Designing a minibinder against the small subunit of benzoate 1,2-dioxygenase

The surface to be covered on this Nitrobacteraceae protein is mostly loops, together with a short stretch of strand and one side of a charged helix. Several hydrophobic side chains lie among its polar ones.

Target sequence: MPDAAPLNHRSASLHDHAEVERLLFVEAHLLDDKAWDAWAELYRADAVFWVPSWLNEYDLVTDPDTQISFIYHTSRAQLQERIGRIQSRKSITALPLPRTLHVITNTVLSERDESFVEARSSWTTHVFDPRTRRQHLHFGVYEHTLVRSPEGYRIARKKIVIMNDCIPTVVDFYSI

Starting binder, 71 residues: GMSLEERIQEMYRKVDDFMDKLGDYDFDDPDMQREFFRELNKLFKGLSPEEKRELLREFKQYLREKYGIDQ

Here is the predicted structure of the unmutated complex.
């Protein structure tokens, strides 16, 4: 699907690349700061959060309603419930949370209209467990559907493809 | 073949086995989670769309209720 913008359409673009990337970077910082309530507020109430699993060496899950994904939520409330459960478990155990560092690069936009923009980016999250002193990383591709509002962009949908779908200590929203 | 109820019970067994291995898991084993999801998705073969949605609902509920894991 070729949709490469002509050589220079900055003045004609419906969406500012830097403004979109700022949202992606803010999301990454909020996750790394463990500011999960603020992170969830970036999402629309009816947002989709989807982490498809791999069916085999070639194919991702394509239908989250009839195939099992790593994570699939269809509302911010479900994401907030997930946050609450993780916070309760961590508080009860008194175990330190892992340290994470999200690196987001290679952002390319595909405009749908004045209200919506698609952003495809590469991501890498470094994870360090301060308790065991072990580290790992995950990497892959994000697909964000962002919607414009007076306050800036909100996330209508985030799809996270994990390319190295191997077993870490825990694979959850804050480490991918 | 296997009935929906039999697939749900097989799913429970596979989930329990995976969680037991994860308790003994050496974090250097990169393939365990991938194989888990691959094996669970194989249970969907031959099911109608409605049966697939029910199996998926059972999977999510089982993880949540028994292990505190949201899918």
């Amino acid at each position: 699907m070729p949709d490469a913008a002509p050589l220079n359409h900055r003045s004609a673009s419906l969406h500012d690349h830097a403004e979109v990337e700022r949202l992606l970077f803010v999301e990454a910082h909020l996750l790394d700061d463990k500011a999960w309530d603020a992170w969830a507020e970036l999402y629309r109430a009816d947002a989709v959060f989807w982490v498809p699993s791999w069916l085999n060496e070639y194919d991702l899950v394509t239908d989250p309603d009839t195939q099992i994904s790593f994570i699939y939520h269809t509302s911010r409330a479900q994401l907030q419930e997930r946050i609450g459960r993780i916070q309760s478990r961590k508080s009860i155990t008194a175990l330190p949370l892992p340290r994470t560092l999200h690196v987001i690069t290679n952002t390319v936009l595909s405009e749908r209209d004045e209200s919506f923009v698609e952003a495809r980016s590469s991501w890498t999250t470094h994870v360090f467990d301060p308790r065991t002193r072990r580290q790992h990383l995950h990497f892959g591709v994000y697909e964000h559907t962002l919607v414009r509002s007076p306050e800036g962009y909100r996330i209508a949908r985030k799809k996270i493809v994990i390319m190295n779908d191997c077993i870490p200590t825990v694979v959850d929203f804050y480490s991918i | 073949g296997m009935s929906l109820e039999e697939r749900i019970q097989e799913m429970y067994r596979k989930v329990d086995d995976f969680m037991d291995k994860l308790g003994d898991y050496d974090f250097d084993d990169p393939d365990m989670q991938r194989e888990f999801f691959r094996e669970l998705n194989k249970l969907f073969k031959g099911l109608s769309p409605e049966e697939k949605r029910e199996l998926l609902r059972e999977f999510k509920q089982y993880l949540r209720e028994k292990y505190g894991i949201d899918q």

Every structure and outcome here comes from computation, and nothing has been measured. Each round edits the binder and compares the result with the parent, the best design so far.

Round 1. The edits are N41Y, R53W and D70L. Binder Asn41, in helix 2, packs against target Leu55 and Ile68 and hydrogen-bonds to the Ile68 backbone. Arg53 grazes target Asp65 and Thr66, while Asp70, in the binder's tail, contacts target Arg82 and forms a salt bridge with Arg85. The variant underperforms in silico by a wide margin. No reliable pose emerges, so lost polar contacts and added bulk are only possible causes.

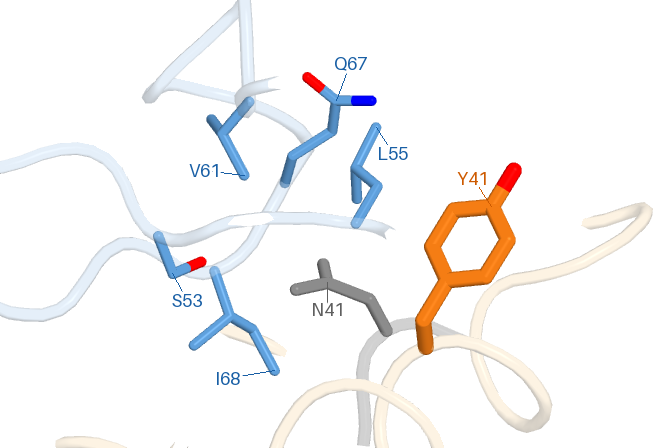
N41Y laid onto the parent's pose near target Leu55 and Ile68, with the old side chain gray, the new one orange and target residues blue. Dashes in these pictures mark polar contacts in a single prediction; the text follows the consensus of the predictions, so the two can differ.

Round 2. P30V, K52Y and D70W replace a loop proline resting on target Cys166, a helix 3 lysine against target Thr66, and the aspartate paired with target Arg85. In silico, this design falls far below the parent. Its placement on the target is uncertain, and no single edit can be blamed.

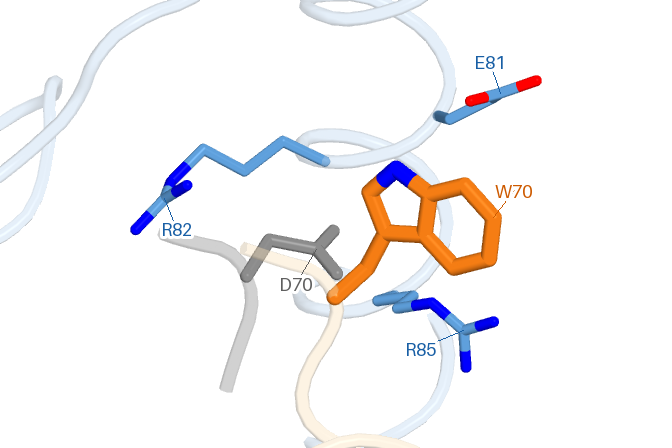
D70W beside target Glu81, Arg82 and Arg85.

Round 3. Q33E changes a helix 2 glutamine that packs on target Phe70 and Ile167. The variant outperforms the parent in silico and takes its place. Glu33 keeps the Phe70 contact, leaves Ile167 and hydrogen-bonds to the backbone of target Val171. A carboxylate is a good acceptor for a backbone NH, which may explain the gain. Elsewhere, binder Arg38 gains a salt bridge with target Glu57.

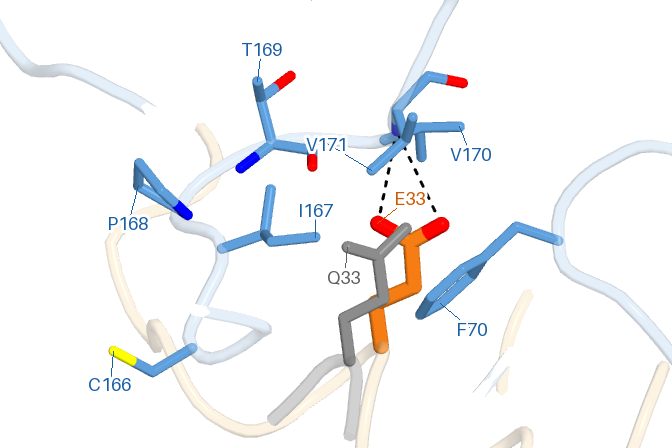
Q33E among target Phe70, Ile167 and Val171.

Round 4. L40A shortens a helix 2 leucine lying against target Ile68. The result outperforms in silico and becomes the parent. Ala40 hardly reaches Ile68, but Met11 from binder helix 1 now packs on it. The smaller side chain plausibly lets the helices settle more closely around this isoleucine.

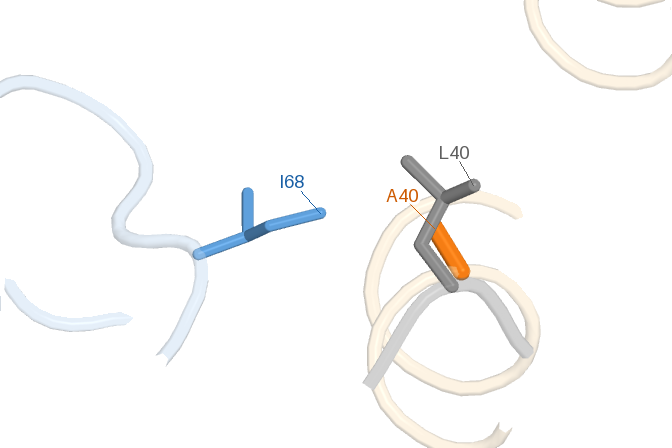
L40A next to target Ile68.

Round 5. F27L, D28R and P30G all fall in the binder's first loop. Phe27 brushes target Pro168, Asp28 has no lasting contact, and Pro30 packs on target Cys166 and shares a backbone hydrogen bond with Ile167. The variant ties in silico, so the parent stays. Leu27 packs on target Arg134 and Pro168, Arg28 finds no steady partner, and Gly30 keeps only the backbone bond. Packing gained and lost may cancel.

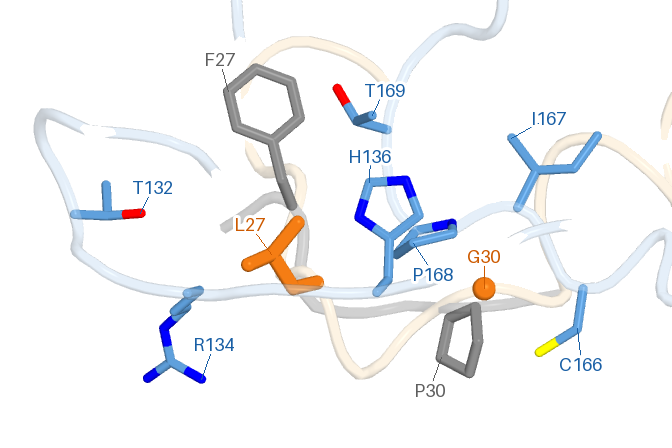
P30G and F27L near target Arg134, Cys166, Ile167 and Pro168.

Round 6. R34Q alters a helix 2 arginine that packs on target Asp165. Performance in silico is about level, and the edit is dropped. Gln34 keeps the packing and adds a hydrogen bond to Asp165, while binder Arg38 loses its salt bridge with target Glu57. A positive charge at position 34 seems dispensable.

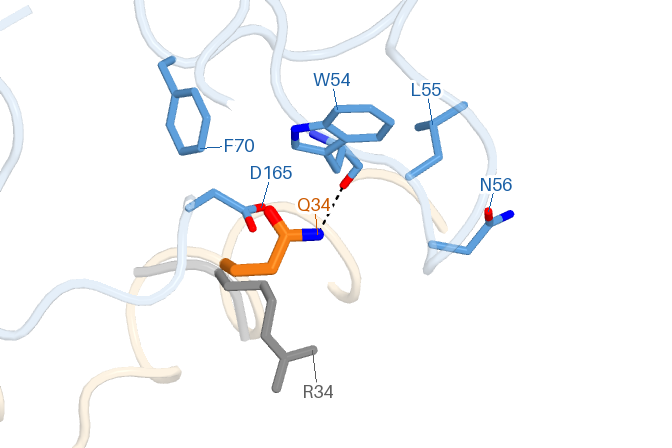
R34Q beside target Asp165.

Round 7. D20E, F27Y and D70V come together. Binder Asp20 has no stable target contact, and Phe27 skims target Pro168. Asp70 bonds through its backbone to target Arg82 and pairs with Arg85, but also sits near the like charge of Glu81. This combination outperforms in silico, and all three edits carry forward.

Neither Glu20 nor Tyr27 holds a steady contact. Val70 packs on target His73, Glu81 and Arg85 and retains the Arg82 bond, and binder Gly68 gains a backbone hydrogen bond to Arg85. Trading repulsion for compact packing is a plausible cause, though valine is not tested alone. Leucine and tryptophan here belonged to much poorer variants with other edits, so hydrophobicity is no guarantee.

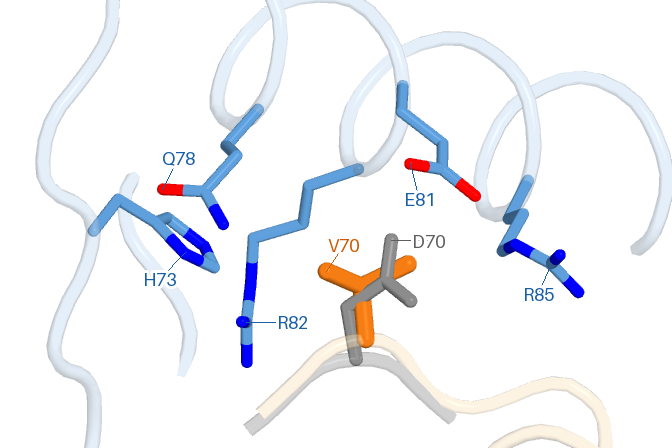
D70V among target His73, Glu81, Arg82 and Arg85.

Round 8. The edits are D26E, M32A and F59Y. Binder Asp26 and Met32 lack steady contacts, and Phe59, in helix 3, packs on target Ile68. The design matches the parent in silico and is set aside. Glu26 hydrogen-bonds to target Thr132 and forms a salt bridge with Arg134, but nears the negative Asp129, and binder Asp28 loses its own bridge to Arg134. One ion pair may simply replace another. Ala32 makes no lasting contact, and Tyr59 stays on Ile68.

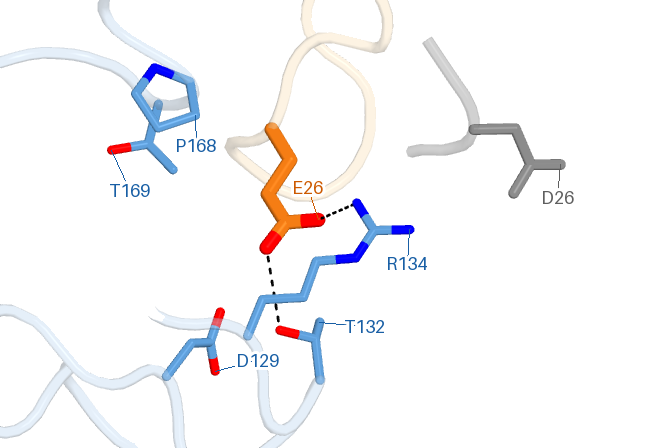
D26E near target Asp129, Thr132 and Arg134, with the old binder laid onto the new pose.

Round 9. R34Q is tried on the current parent, where Arg34 still lies against target Asp165. The two designs are comparable in silico, and arginine stays. Gln34 packs on Asp165 without the hydrogen bond seen earlier, suggesting that either long polar side chain will serve.

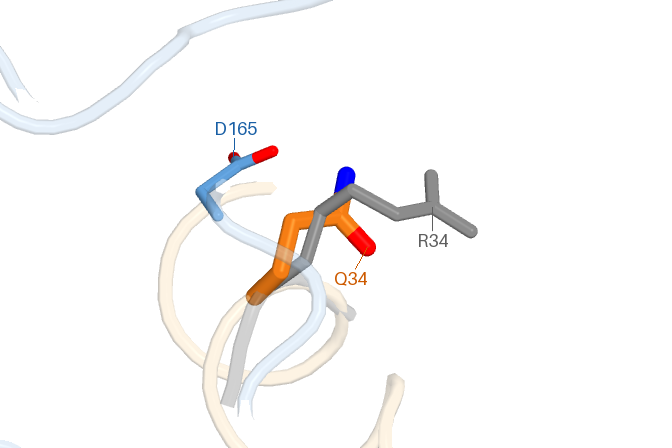
R34Q with target Asp165.

Round 10. F59Y alone adds a hydroxyl to the binder ring that touches target Ile68. Little changes in silico, and the parent is kept. Tyr59 packs in the same place, so the ring probably supplies the contact while the hydroxyl adds little.

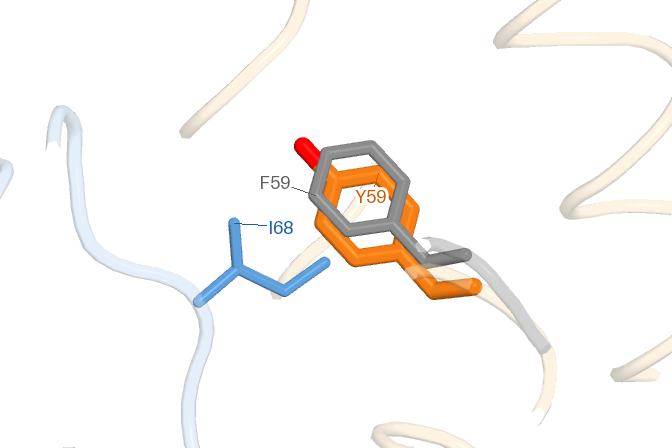
F59Y against target Ile68.

Round 11. M32A alone trims a helix 2 methionine with no persistent target contact. The variant runs even with the parent in silico and is not adopted. Ala32 also makes no steady contact, consistent with a position that contributes little to this interface.

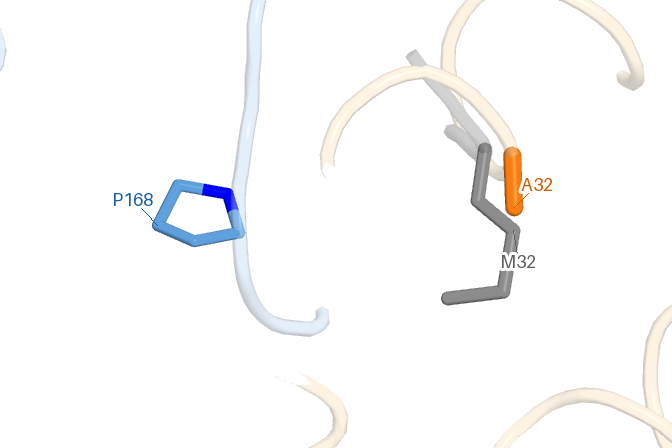
M32A with target Pro168.

Round 12. Y25N, F44S and L56Q make three binder positions more polar. Tyr25 packs on target Arg131 and Thr132, Phe44 on Thr66 and Ile68, and Leu56 on Asp65 and Ile68. The variant underperforms in silico and is discarded. Asn25 loses its hold, and Ser44 only grazes Thr66. Gln56 still packs on Ile68 and hydrogen-bonds to the backbone of target Pro64 and Gln67. These bonds apparently cannot repay the lost aromatic packing, although the edits cannot be separated.

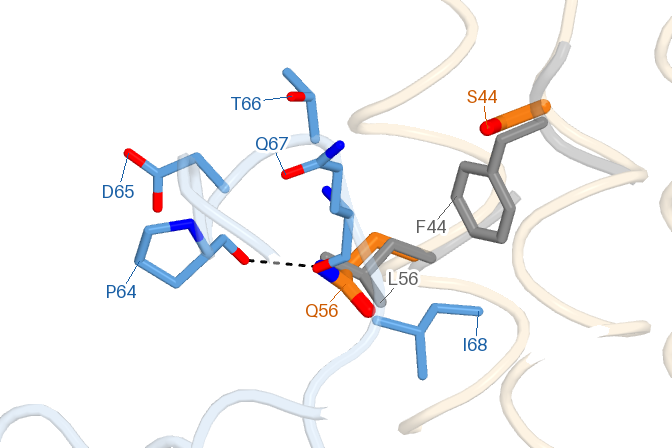
L56Q and F44S along the target loop from Pro64 to Ile68.

Round 13. N41Q lengthens the binder amide that packs on target Leu55 and Ile68 and bonds to the Ile68 backbone. In silico it underperforms, leaving the parent in place. Gln41 keeps those contacts and adds a hydrogen bond to target Ser53. However, binder Met11 comes away from target Ile68, Pro30 from Pro168, and Phe37 from Ser53. The extra length likely disturbs the surrounding fit, which would also agree with the poor showing of the variant carrying Tyr41.

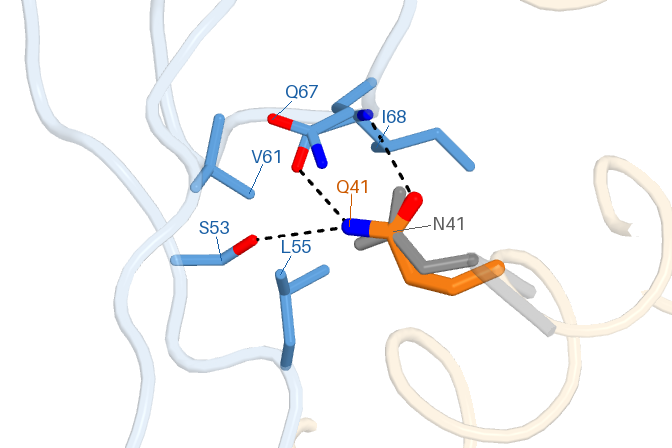
N41Q among target Ser53, Leu55 and Ile68.

Round 14. F37Y modifies a helix 2 ring that packs on target Ser53, Ile68, Ser69 and Phe70. The outcome in silico is about the same, so phenylalanine remains. Tyr37 keeps these partners, while binder Pro30 slips off target Pro168. The site seems to accept a hydroxyl without rewarding it.

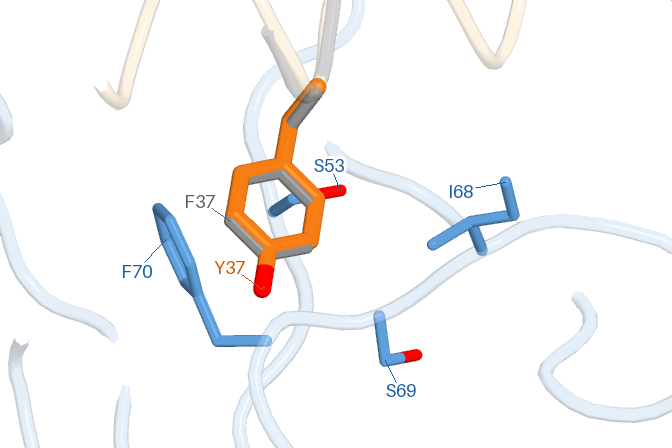
F37Y against target Ser53, Ile68, Ser69 and Phe70.

Round 15. The edits are F44V, K52S and Q71E. Binder Phe44 covers target Thr66 and Ile68, Lys52 packs on Thr66, and Gln71 hydrogen-bonds to the backbone of target Ser69, Phe70 and Tyr72. This design underperforms the parent in silico and is dropped. Val44 retains only Ile68, Ser52 still touches Thr66, and Glu71 loses the hydrogen bonds. Unlike an amide, a carboxylate cannot donate to backbone carbonyls, which may account for part of the decline, as may the missing ring at position 44.

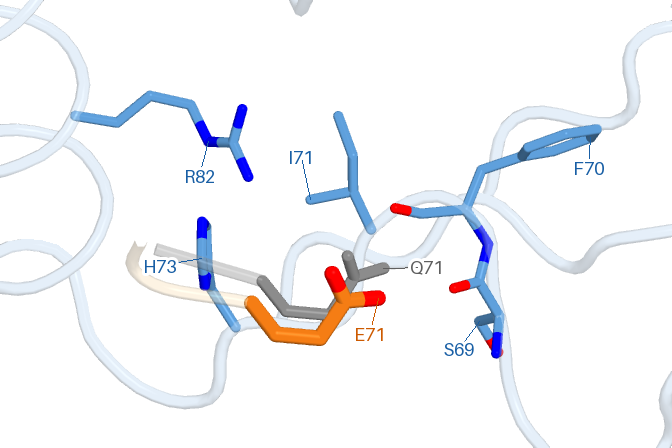
Q71E near target Ser69, Phe70 and His73.

The best design is the one from round 7, carrying D20E, F27Y, Q33E, L40A and D70V. It outperforms the start by a large margin in silico, and its interface is predicted with confidence.

Final sequence: GMSLEERIQEMYRKVDDFMEKLGDYDYDDPDMEREFFREANKLFKGLSPEEKRELLREFKQYLREKYGIVQ

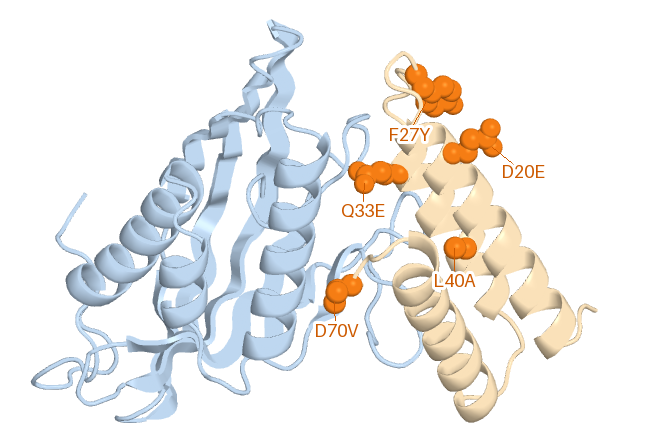
The final complex, with the target pale blue, the binder pale orange and the side chains that differ from the start as orange spheres.

The predictions favor a binder that surrounds target Ile68 with hydrophobic side chains, here Met11, Phe37, Phe44, Leu56 and Phe59. Either phenylalanine or tyrosine serves at binder positions 37 and 59, while position 40 does better with a small residue. Polar side chains are favored where they meet the target's backbone: Asn41 at Ile68, Glu33 at Val171 and, less certainly, Gln71 at Ser69 and Phe70. At the edges, the best model places binder Val70 against the target's charged helix and Tyr25 against target Arg131 and Thr132. Binder positions 32 and 34 appear tolerant.

The predictions argue against lengthening binder residue 41. From combined edits only, they also caution against removing the rings at 25 and 44 or putting an acid at 71. An added hydrogen bond is not expected to help if it costs the packing around it.